Mutating a nanobody against a Eubacteriales transposase family protein

Target, a transposase family protein from Eubacteriales (possibly one domain of it): MFNFLEMFEKSLGLKEPWKVTKAQFIEENRSVHVYVEADKNAEYPCPECNKMCKRYDYEDKERTWRHADVMLYPCFVHCMMPTVKCEEHGINVTDAPWESINPLP

Starting nanobody, numbered sequentially along the chain: QVQLQESGGGLVQAGGSLRLSCAASGSISSDYFMGWYRQAPGKQRELVAVIFEEFPRYADSVKGRFTISRDNAKNTVYLQMDSLRPEDTAVYYCNAVDFDDIPVAYWGQGTQVTVSS

Here is the predicted structure of the unmutated complex.
């Protein structure tokens, strides 16, 4: 038995504490939607200095990224991004691991 | 649970045609994504064609030459391959995806297609 979500995780270059929690096909616009979660109990690097910080909160609004096609359909990645409170740099949104793998054309 | 078995591979001259079949052991409805992947020696497996309901999609390298179709009554998916080229030489794998919140994928064991000059 093969968990298809693990294929998305590999394609997105995800490692703990990031995981794909669901994926769905939206028939109206013929697109694949992949949902990524950041573990609430994990630490994340400050985007300014890379110091590992506890998660402070999540952003209020889900972000969406255009990803390379999946199964030849348009693919969108969705995530409620975690924020961190860095002693030196304040509250900042963490970087998404998949942005470096899937640059926009 | 679905089991997939490919057939129809073989040796063919460039410019020729082959039709691959993929028989499923369980019921596969129009709600499954059915597809064909291929893997040439020393290369990564690549998607060739996929069909959801009656709507096919194709990799650019095979558009106009390959046709995917399905016969739900026979639980079978086909790949008609025309105007074959040596670069189409590969093991072809059938794939079925039950796409839901936690999608499950099934794979066949593959069938060899060899296109000679």
């Amino acid at each position: 038995m093969f968990n298809f979500l693990e294929m998305f995780e590999k394609s997105l270059g995800l490692k703990e504490p990031w995981k794909v929690t669901k994926a769905q096909f939206i028939e109206e616009n013929r697109s694949v939607h992949v949902y990524v979660e950041a573990d609430k109990n994990a630490e994340y690097p400050c985007p300014e200095c890379n110091k590992m910080c506890k998660r402070y909160d999540y952003e209020d609004k889900e972000r969406t990224w255009r990803h390379a096609d999946v199964m030849l359909y348009p693919c969108f990645v969705h995530c409620m991004m975690p924020t961190v409170k860095c002693e030196e740099h304040g509250i900042n949104v963490t970087d998404a691991p998949w942005e470096s793998i899937n640059p926009l054309p | 649970q679905v089991q997939l078995q490919e057939s129809g591979g073989g040796l063919v001259q460039a410019g020729g045609s082959l039709r691959l079949s993929c028989a499923a052991s369980g019921s596969i409805s129009s709600d499954y994504f059915m597809g064909w992947y291929r893997q040439a020696p020393g290369k990564q497996r690549e998607l060739v064609a996929v069909i959801f309901e009656e709507f096919p999609r194709y990799a650019d390298s095979v558009k106009g030459r390959f046709t995917i179709s399905r016969d739900n009554a026979k639980n079978t998916v086909y790949l008609q391959m025309d105007s074959l080229r040596p670069e189409d030489t590969a093991v072809y794998y059938c794939n079925a995806v039950d796409f839901d919140d936690i999608p499950v994928a099934y794979w066949g064991q593959g069938t060899q297609v060899t296109v000679s000059s």

Nothing here is measured in a lab; every structure and every effect is a computed prediction.

Round 1. What happens when the starting binder receives E53K in CDR2 and I102L in CDR3? Prediction: Predicted binding is stronger, and this becomes the running best. Binder E53 forms a salt bridge with target R30 but sits near the like-charged E27. K53 pairs with E27 instead, plausibly relieving that repulsion. Binder position 102 trades target L5 for V20 and T21, while neighboring P103 gains target F8 and loses a backbone hydrogen bond to F4. Neither mutation can be credited alone.

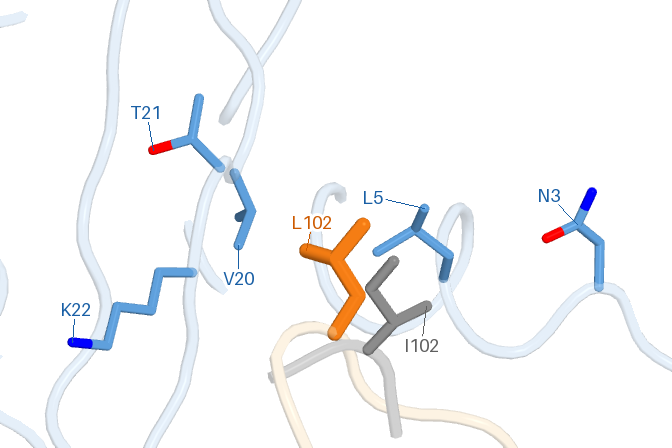
I102L near target L5, V20 and T21, with the old side chain in gray, the new one in orange and target residues in blue. In every panel, a dashed line is a polar contact in that particular model; only those that persist from model to model count as bonds in the text.

Round 2. How does the running best respond to F33M in CDR1, V50W and P56L in CDR2, and P103R in CDR3? Prediction: Predicted affinity is far lower, so all four are dropped. The model cannot place this variant reliably. Beforehand, binder F33 and V50 cover the target's largely hydrophobic F25, M71, L72 and Y73, P103 meets F4, L5 and F8, and P56 has no consistent partner. Extra bulk at 50 or charge at 103 could disrupt these surfaces, but the cause is unresolved.

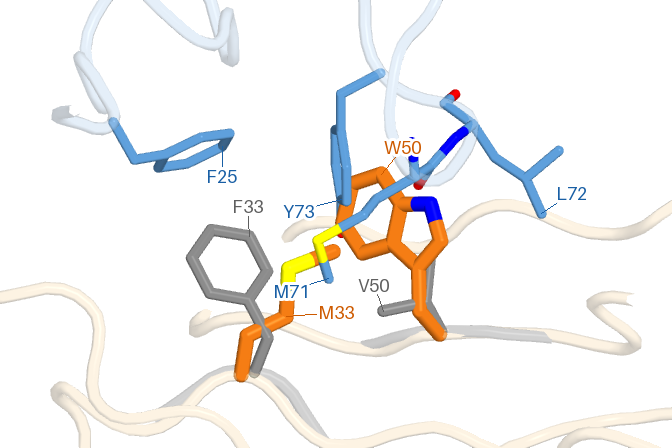
F33M and V50W near target F25, M71, L72 and Y73, with the variant overlaid on the earlier pose.

Round 3. What is the effect of A105E in CDR3? Prediction: The predicted effect is negative, and the mutation is not kept. Binder A105 touches target F4. Glutamate retains that contact, reaches F2 and hydrogen-bonds to the F4 backbone. Binder F99 also gains target F4 and F25, but V50, L102 and P103 lose target M71, V20 and F8, respectively. In this background, those losses may outweigh the gains.

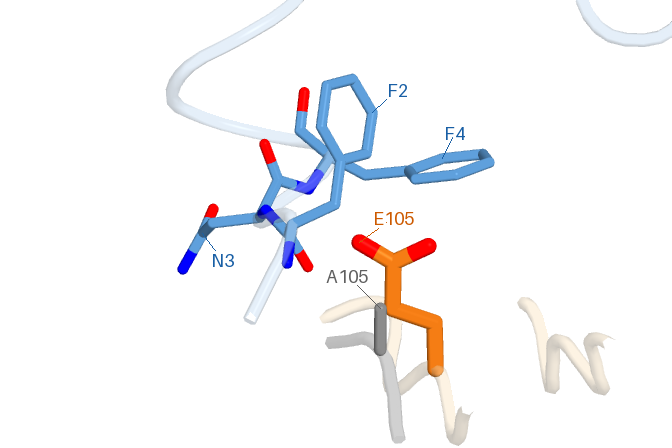
A105E beside target F2, N3 and F4.

Round 4. What follows from V50I and F55Y, both in CDR2? Prediction: Predicted affinity is essentially unchanged, and the running best stays. Binder I50 keeps valine's contacts with target M71 and L72, though not Y73. Like phenylalanine, binder Y55 lies against target R30 and hydrogen-bonds to Y73 through its own backbone. These conservative changes appear to preserve most of the local fit.

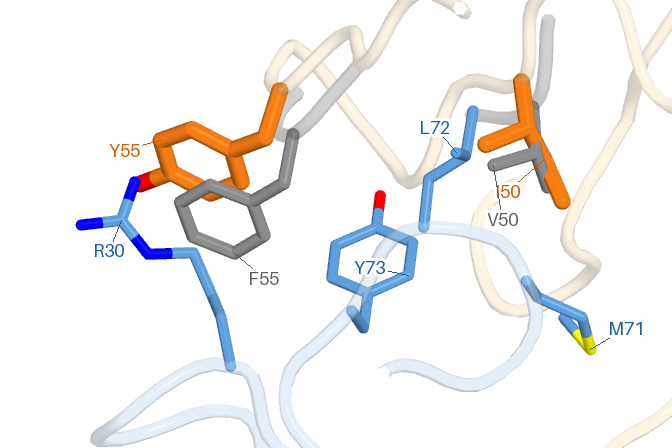
V50I and F55Y with target R30, M71, L72 and Y73.

Round 5. How do F33R in CDR1 and D101S in CDR3 affect the design? Prediction: Predicted binding is much weaker, and both are discarded. No dependable arrangement of the complex emerges. Arginine would put a charge where the binder's F33 ring meets target F25, M71 and Y73, a likely mismatch. Binder D101 bonds to target A23 backbone to backbone, which serine could also do in principle, but its mutation may still contribute.

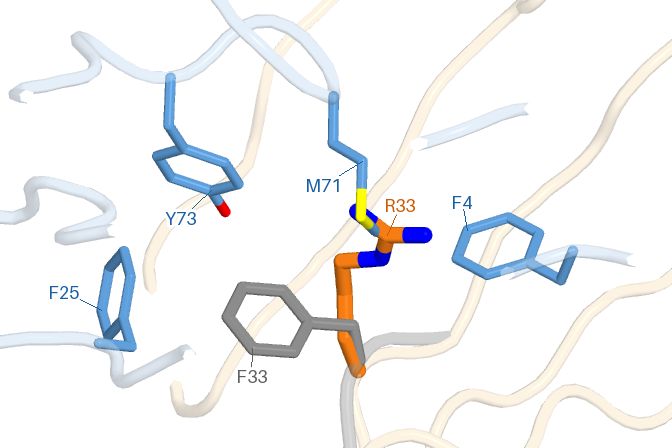
F33R near target F4, F25, M71 and Y73, with the variant overlaid on the earlier pose.

Round 6. What comes of F55R in CDR2 together with P103A in CDR3? Prediction: Predicted affinity increases, and both enter the running best. Binder R55 still lies against target R30, now with like charges close together, and loses its backbone hydrogen bond to Y73. Of proline's target partners F4, L5 and F8, binder A103 keeps only L5. These changes do not explain the gain. However, binder F99 now contacts target F25 and forms a backbone hydrogen bond with it, so removing the rigid proline may let CDR3 settle against that strand.

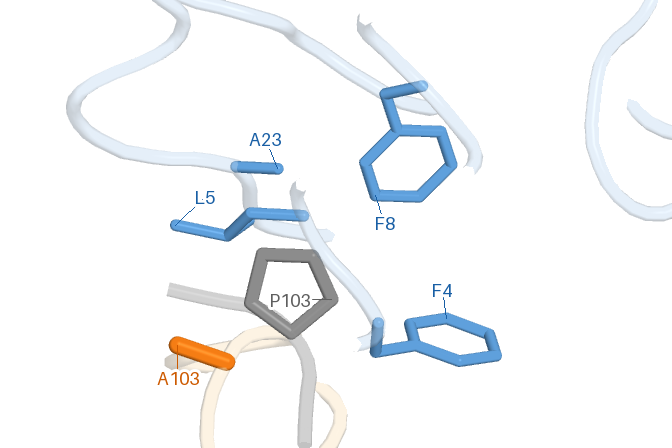
P103A with target F4, L5, F8 and A23.

Round 7. What do F33Y in CDR1 and D100E in CDR3 do? Prediction: Predicted affinity decreases sharply, so neither is retained. The variant's position on the target is too uncertain to read contacts from. Tyrosine adds a hydroxyl where binder F33 meets target F25, M71 and Y73, and glutamate lengthens the binder side chain that hydrogen-bonds to target Q24. Either could upset a close fit.

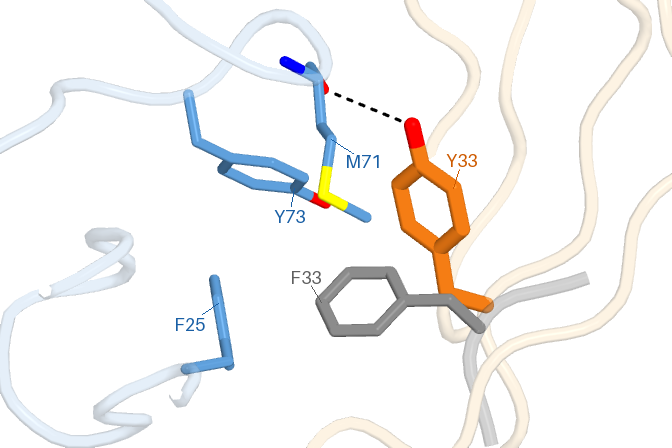
F33Y near target F25, M71 and Y73.

Round 8. How does the design fare with F33L in CDR1, R57K and Y58W in CDR2, and D101W in CDR3? Prediction: Predicted binding is weaker, and the running best stands. Binder L33 still meets target F25, M71 and Y73, and K57 keeps arginine's contacts with L72 and Y73, including the hydrogen bond to the L72 backbone. Binder positions 58 and 101 only graze target L72 and A23, as before. Yet the binder shifts, and its L102 loses target F4, F8 and a backbone hydrogen bond to A23, which may account for the decline.

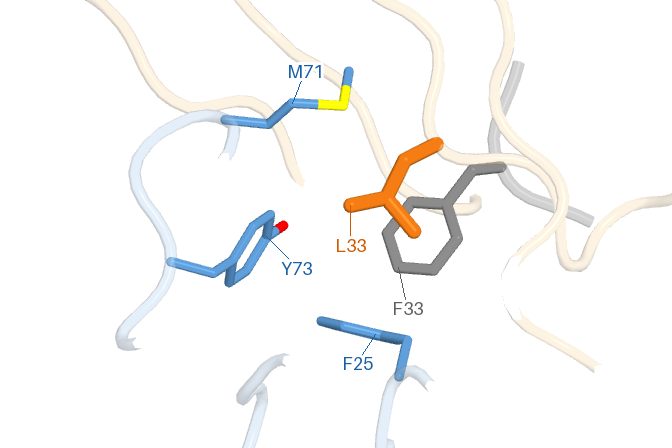
F33L with target F25, M71 and Y73.

Round 9. What is the result of D101V in CDR3? Prediction: The predicted effect is strongly negative, and aspartate stays. Binder D101 only brushes target A23, and valine has no consistent contact. Nearby, though, the backbone hydrogen bonds from binder F99 to target F25 and from binder L102 to target A23 both vanish, despite new F99 contacts with target Q24 and V32. D101 probably helps shape the loop that presents these bonds.

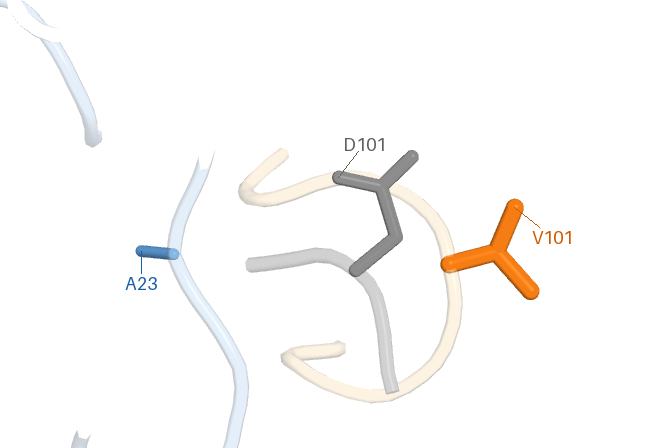
D101V near target A23.

Round 10. What does A105E in CDR3 do in the present running best? Prediction: Predicted affinity is higher, and the mutation is carried forward. In place of alanine's contact with target F4, binder E105 rests against N3 and hydrogen-bonds to the F4 backbone. Binder V50 regains target M71, while L102 loses target Q24 and W107 loses target F4. The same hydrogen bond appears in round 3 with the opposite outcome, so its value seems to depend on the background, which now includes F55R and P103A.

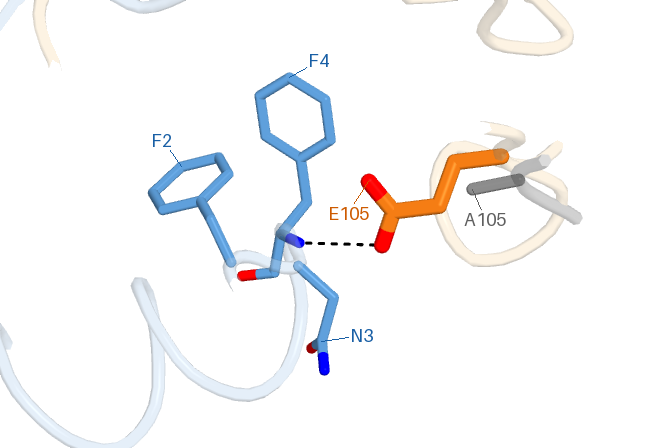
A105E beside target F2, N3 and F4.

Round 11. What happens with A59F in CDR2 and L102K in CDR3? Prediction: Predicted binding is far weaker, and both are set aside. Binder L102 nestles among target F4, F8, A23 and M71 and bonds to the A23 backbone. Lysine merely skims N3 and L5, and the binder moves. Since binder position 59 stays marginal to target L72, charge in leucine's hydrophobic site is the likelier cause, though it is not isolated.

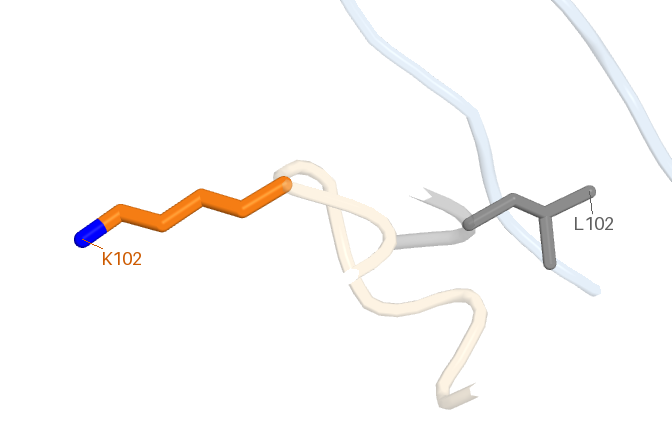
L102K, with the old binder overlaid on the new pose and no target residue close enough to draw.

Round 12. How do D31N in CDR1, F52N in CDR2, and D100S and A103S in CDR3 play out? Prediction: Predicted affinity decreases, leaving the running best in place. Binder F52 lies against target F25 and E27, whereas the smaller, polar asparagine hardly reaches F25 and Y73. Binder S100 gives up the hydrogen bond to target Q24, S103 keeps target L5, and position 31 has no consistent partner either way. The lost ring is one plausible contributor.

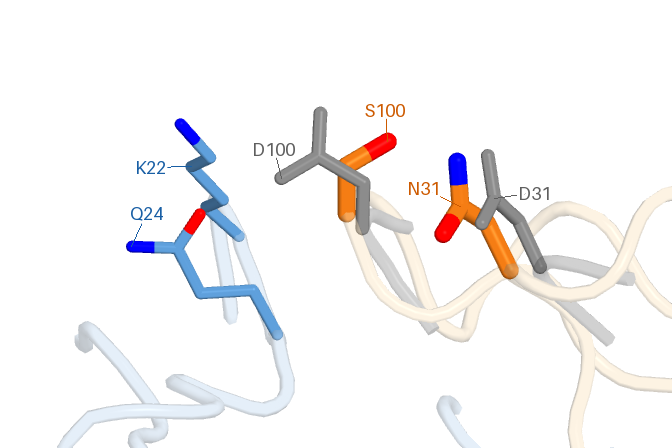
D100S and D31N, with target K22 and Q24.

Round 13. What is the effect of F52V, R57N and Y58H in CDR2 plus F99Y in CDR3? Prediction: Predicted affinity is much lower, and none is kept. Binder V52 loses target F25 and E27. Binder N57 still touches target L72 but loses Y73 and the hydrogen bond to the L72 backbone, while H58 remains peripheral. Binder Y99 stays against target F25 and hydrogen-bonds to E27, but its backbone bond to F25 is gone, as is binder K53's salt bridge with E27. These losses probably add up.

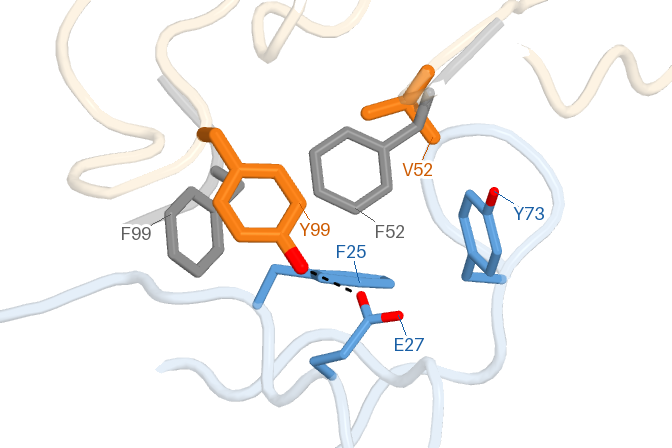
F99Y and F52V with target F25, E27 and Y73.

Round 14. What does D100S in CDR3 do by itself? Prediction: The predicted effect is negative and large, so the running best is unchanged. Binder D100 hydrogen-bonds to target Q24, but serine finds no lasting partner. The backbone bonds from binder F99 and L102 to target F25 and A23 also disappear. In this background, aspartate appears to help hold the loop against the strand.

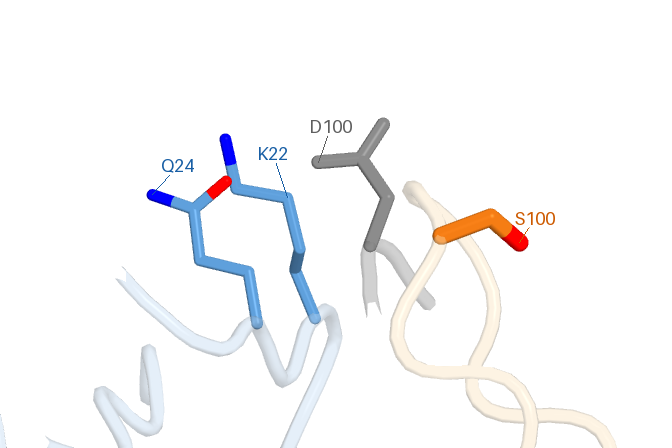
D100S near target K22 and Q24.

Round 15. What results from D31N in CDR1, Y58M in CDR2, and D98L and D100S in CDR3? Prediction: Predicted binding is stronger, and all four join the running best. Binder positions 31 and 98 have no consistent target contact before or after, and 58 still just grazes target L72. Binder S100 exchanges the hydrogen bond to target Q24 for faint contact with K22, A23 and Q24. The contacts do not explain the gain. CDR3 keeps both backbone bonds this time, so the accompanying mutations may support its shape without D100.

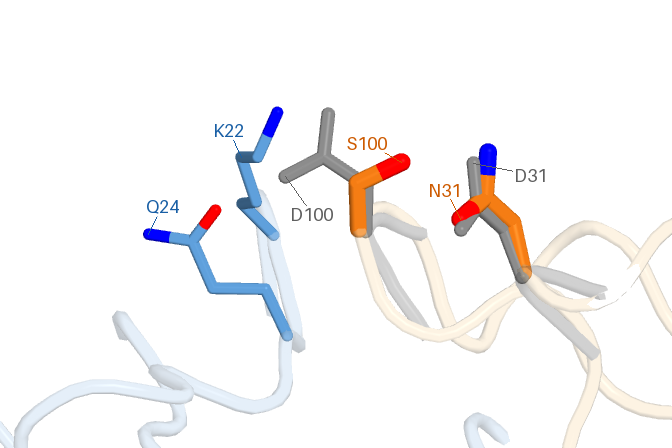
D100S and D31N, with target K22 and Q24.

Round 16. How does the design respond to D101K in CDR3? Prediction: Predicted affinity falls steeply, and the mutation is dropped. Binder D101 lightly touches target A23 and Q24. K101 forms its own backbone hydrogen bond with A23, but binder L102 loses its bond to A23 and F99 loses its bond to target F25. As with valine, replacing this aspartate seems to disturb the loop's alignment on the strand.

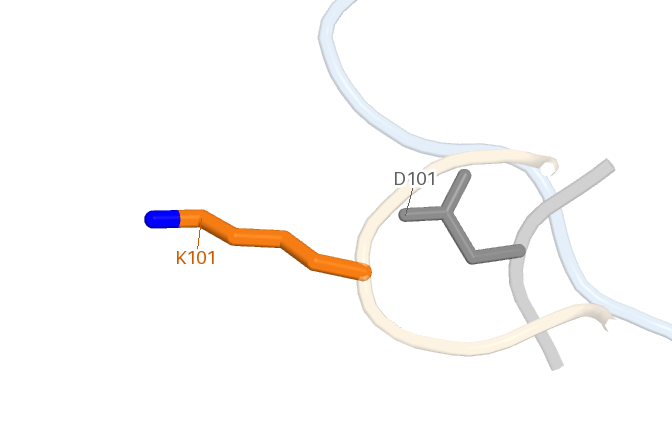
D101K, with the old binder overlaid on the new pose and no target residue close enough to draw.

The overall best comes from round 15, with a confidently modelled interface and much stronger predicted binding than the start. It carries D31N, E53K, F55R, Y58M, D98L, D100S, I102L, P103A and A105E.

Final nanobody: QVQLQESGGGLVQAGGSLRLSCAASGSISSNYFMGWYRQAPGKQRELVAVIFKERPRMADSVKGRFTISRDNAKNTVYLQMDSLRPEDTAVYYCNAVLFSDLAVEYWGQGTQVTVSS

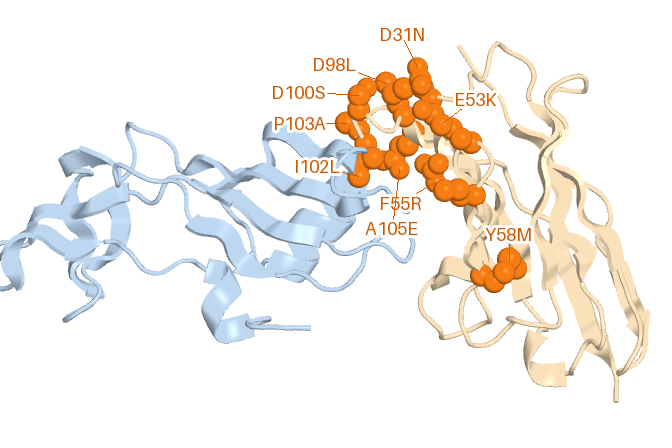
The whole final complex, with the target in pale blue, the binder in pale orange and side chains that differ from the start as orange spheres.

Against this target, the predictions favor a CDR3 that lies along the exposed strand, with binder F99 and L102 forming backbone hydrogen bonds to target F25 and A23. They favor leucine at binder 102, facing target F4 and M71, and aspartate at 101, apparently for loop shape. Around target F25, M71, L72 and Y73, the favored binder offers aromatic F33 and F52, aliphatic L47 and V50, and R57 reaching the L72 backbone. Binder K53 complements target E27, while A103 and E105 suit the target's N-terminal segment, although E105 helps only in the later background.

The predictions disfavor valine or lysine at binder 101, and serine at 100 without accompanying changes. Variants with charge at binder 33 or 102, or a smaller side chain at 52, also fare poorly, though those mutations always come with others. Above all, avoid changes that pull CDR3 off the target strand, even if they add contacts elsewhere.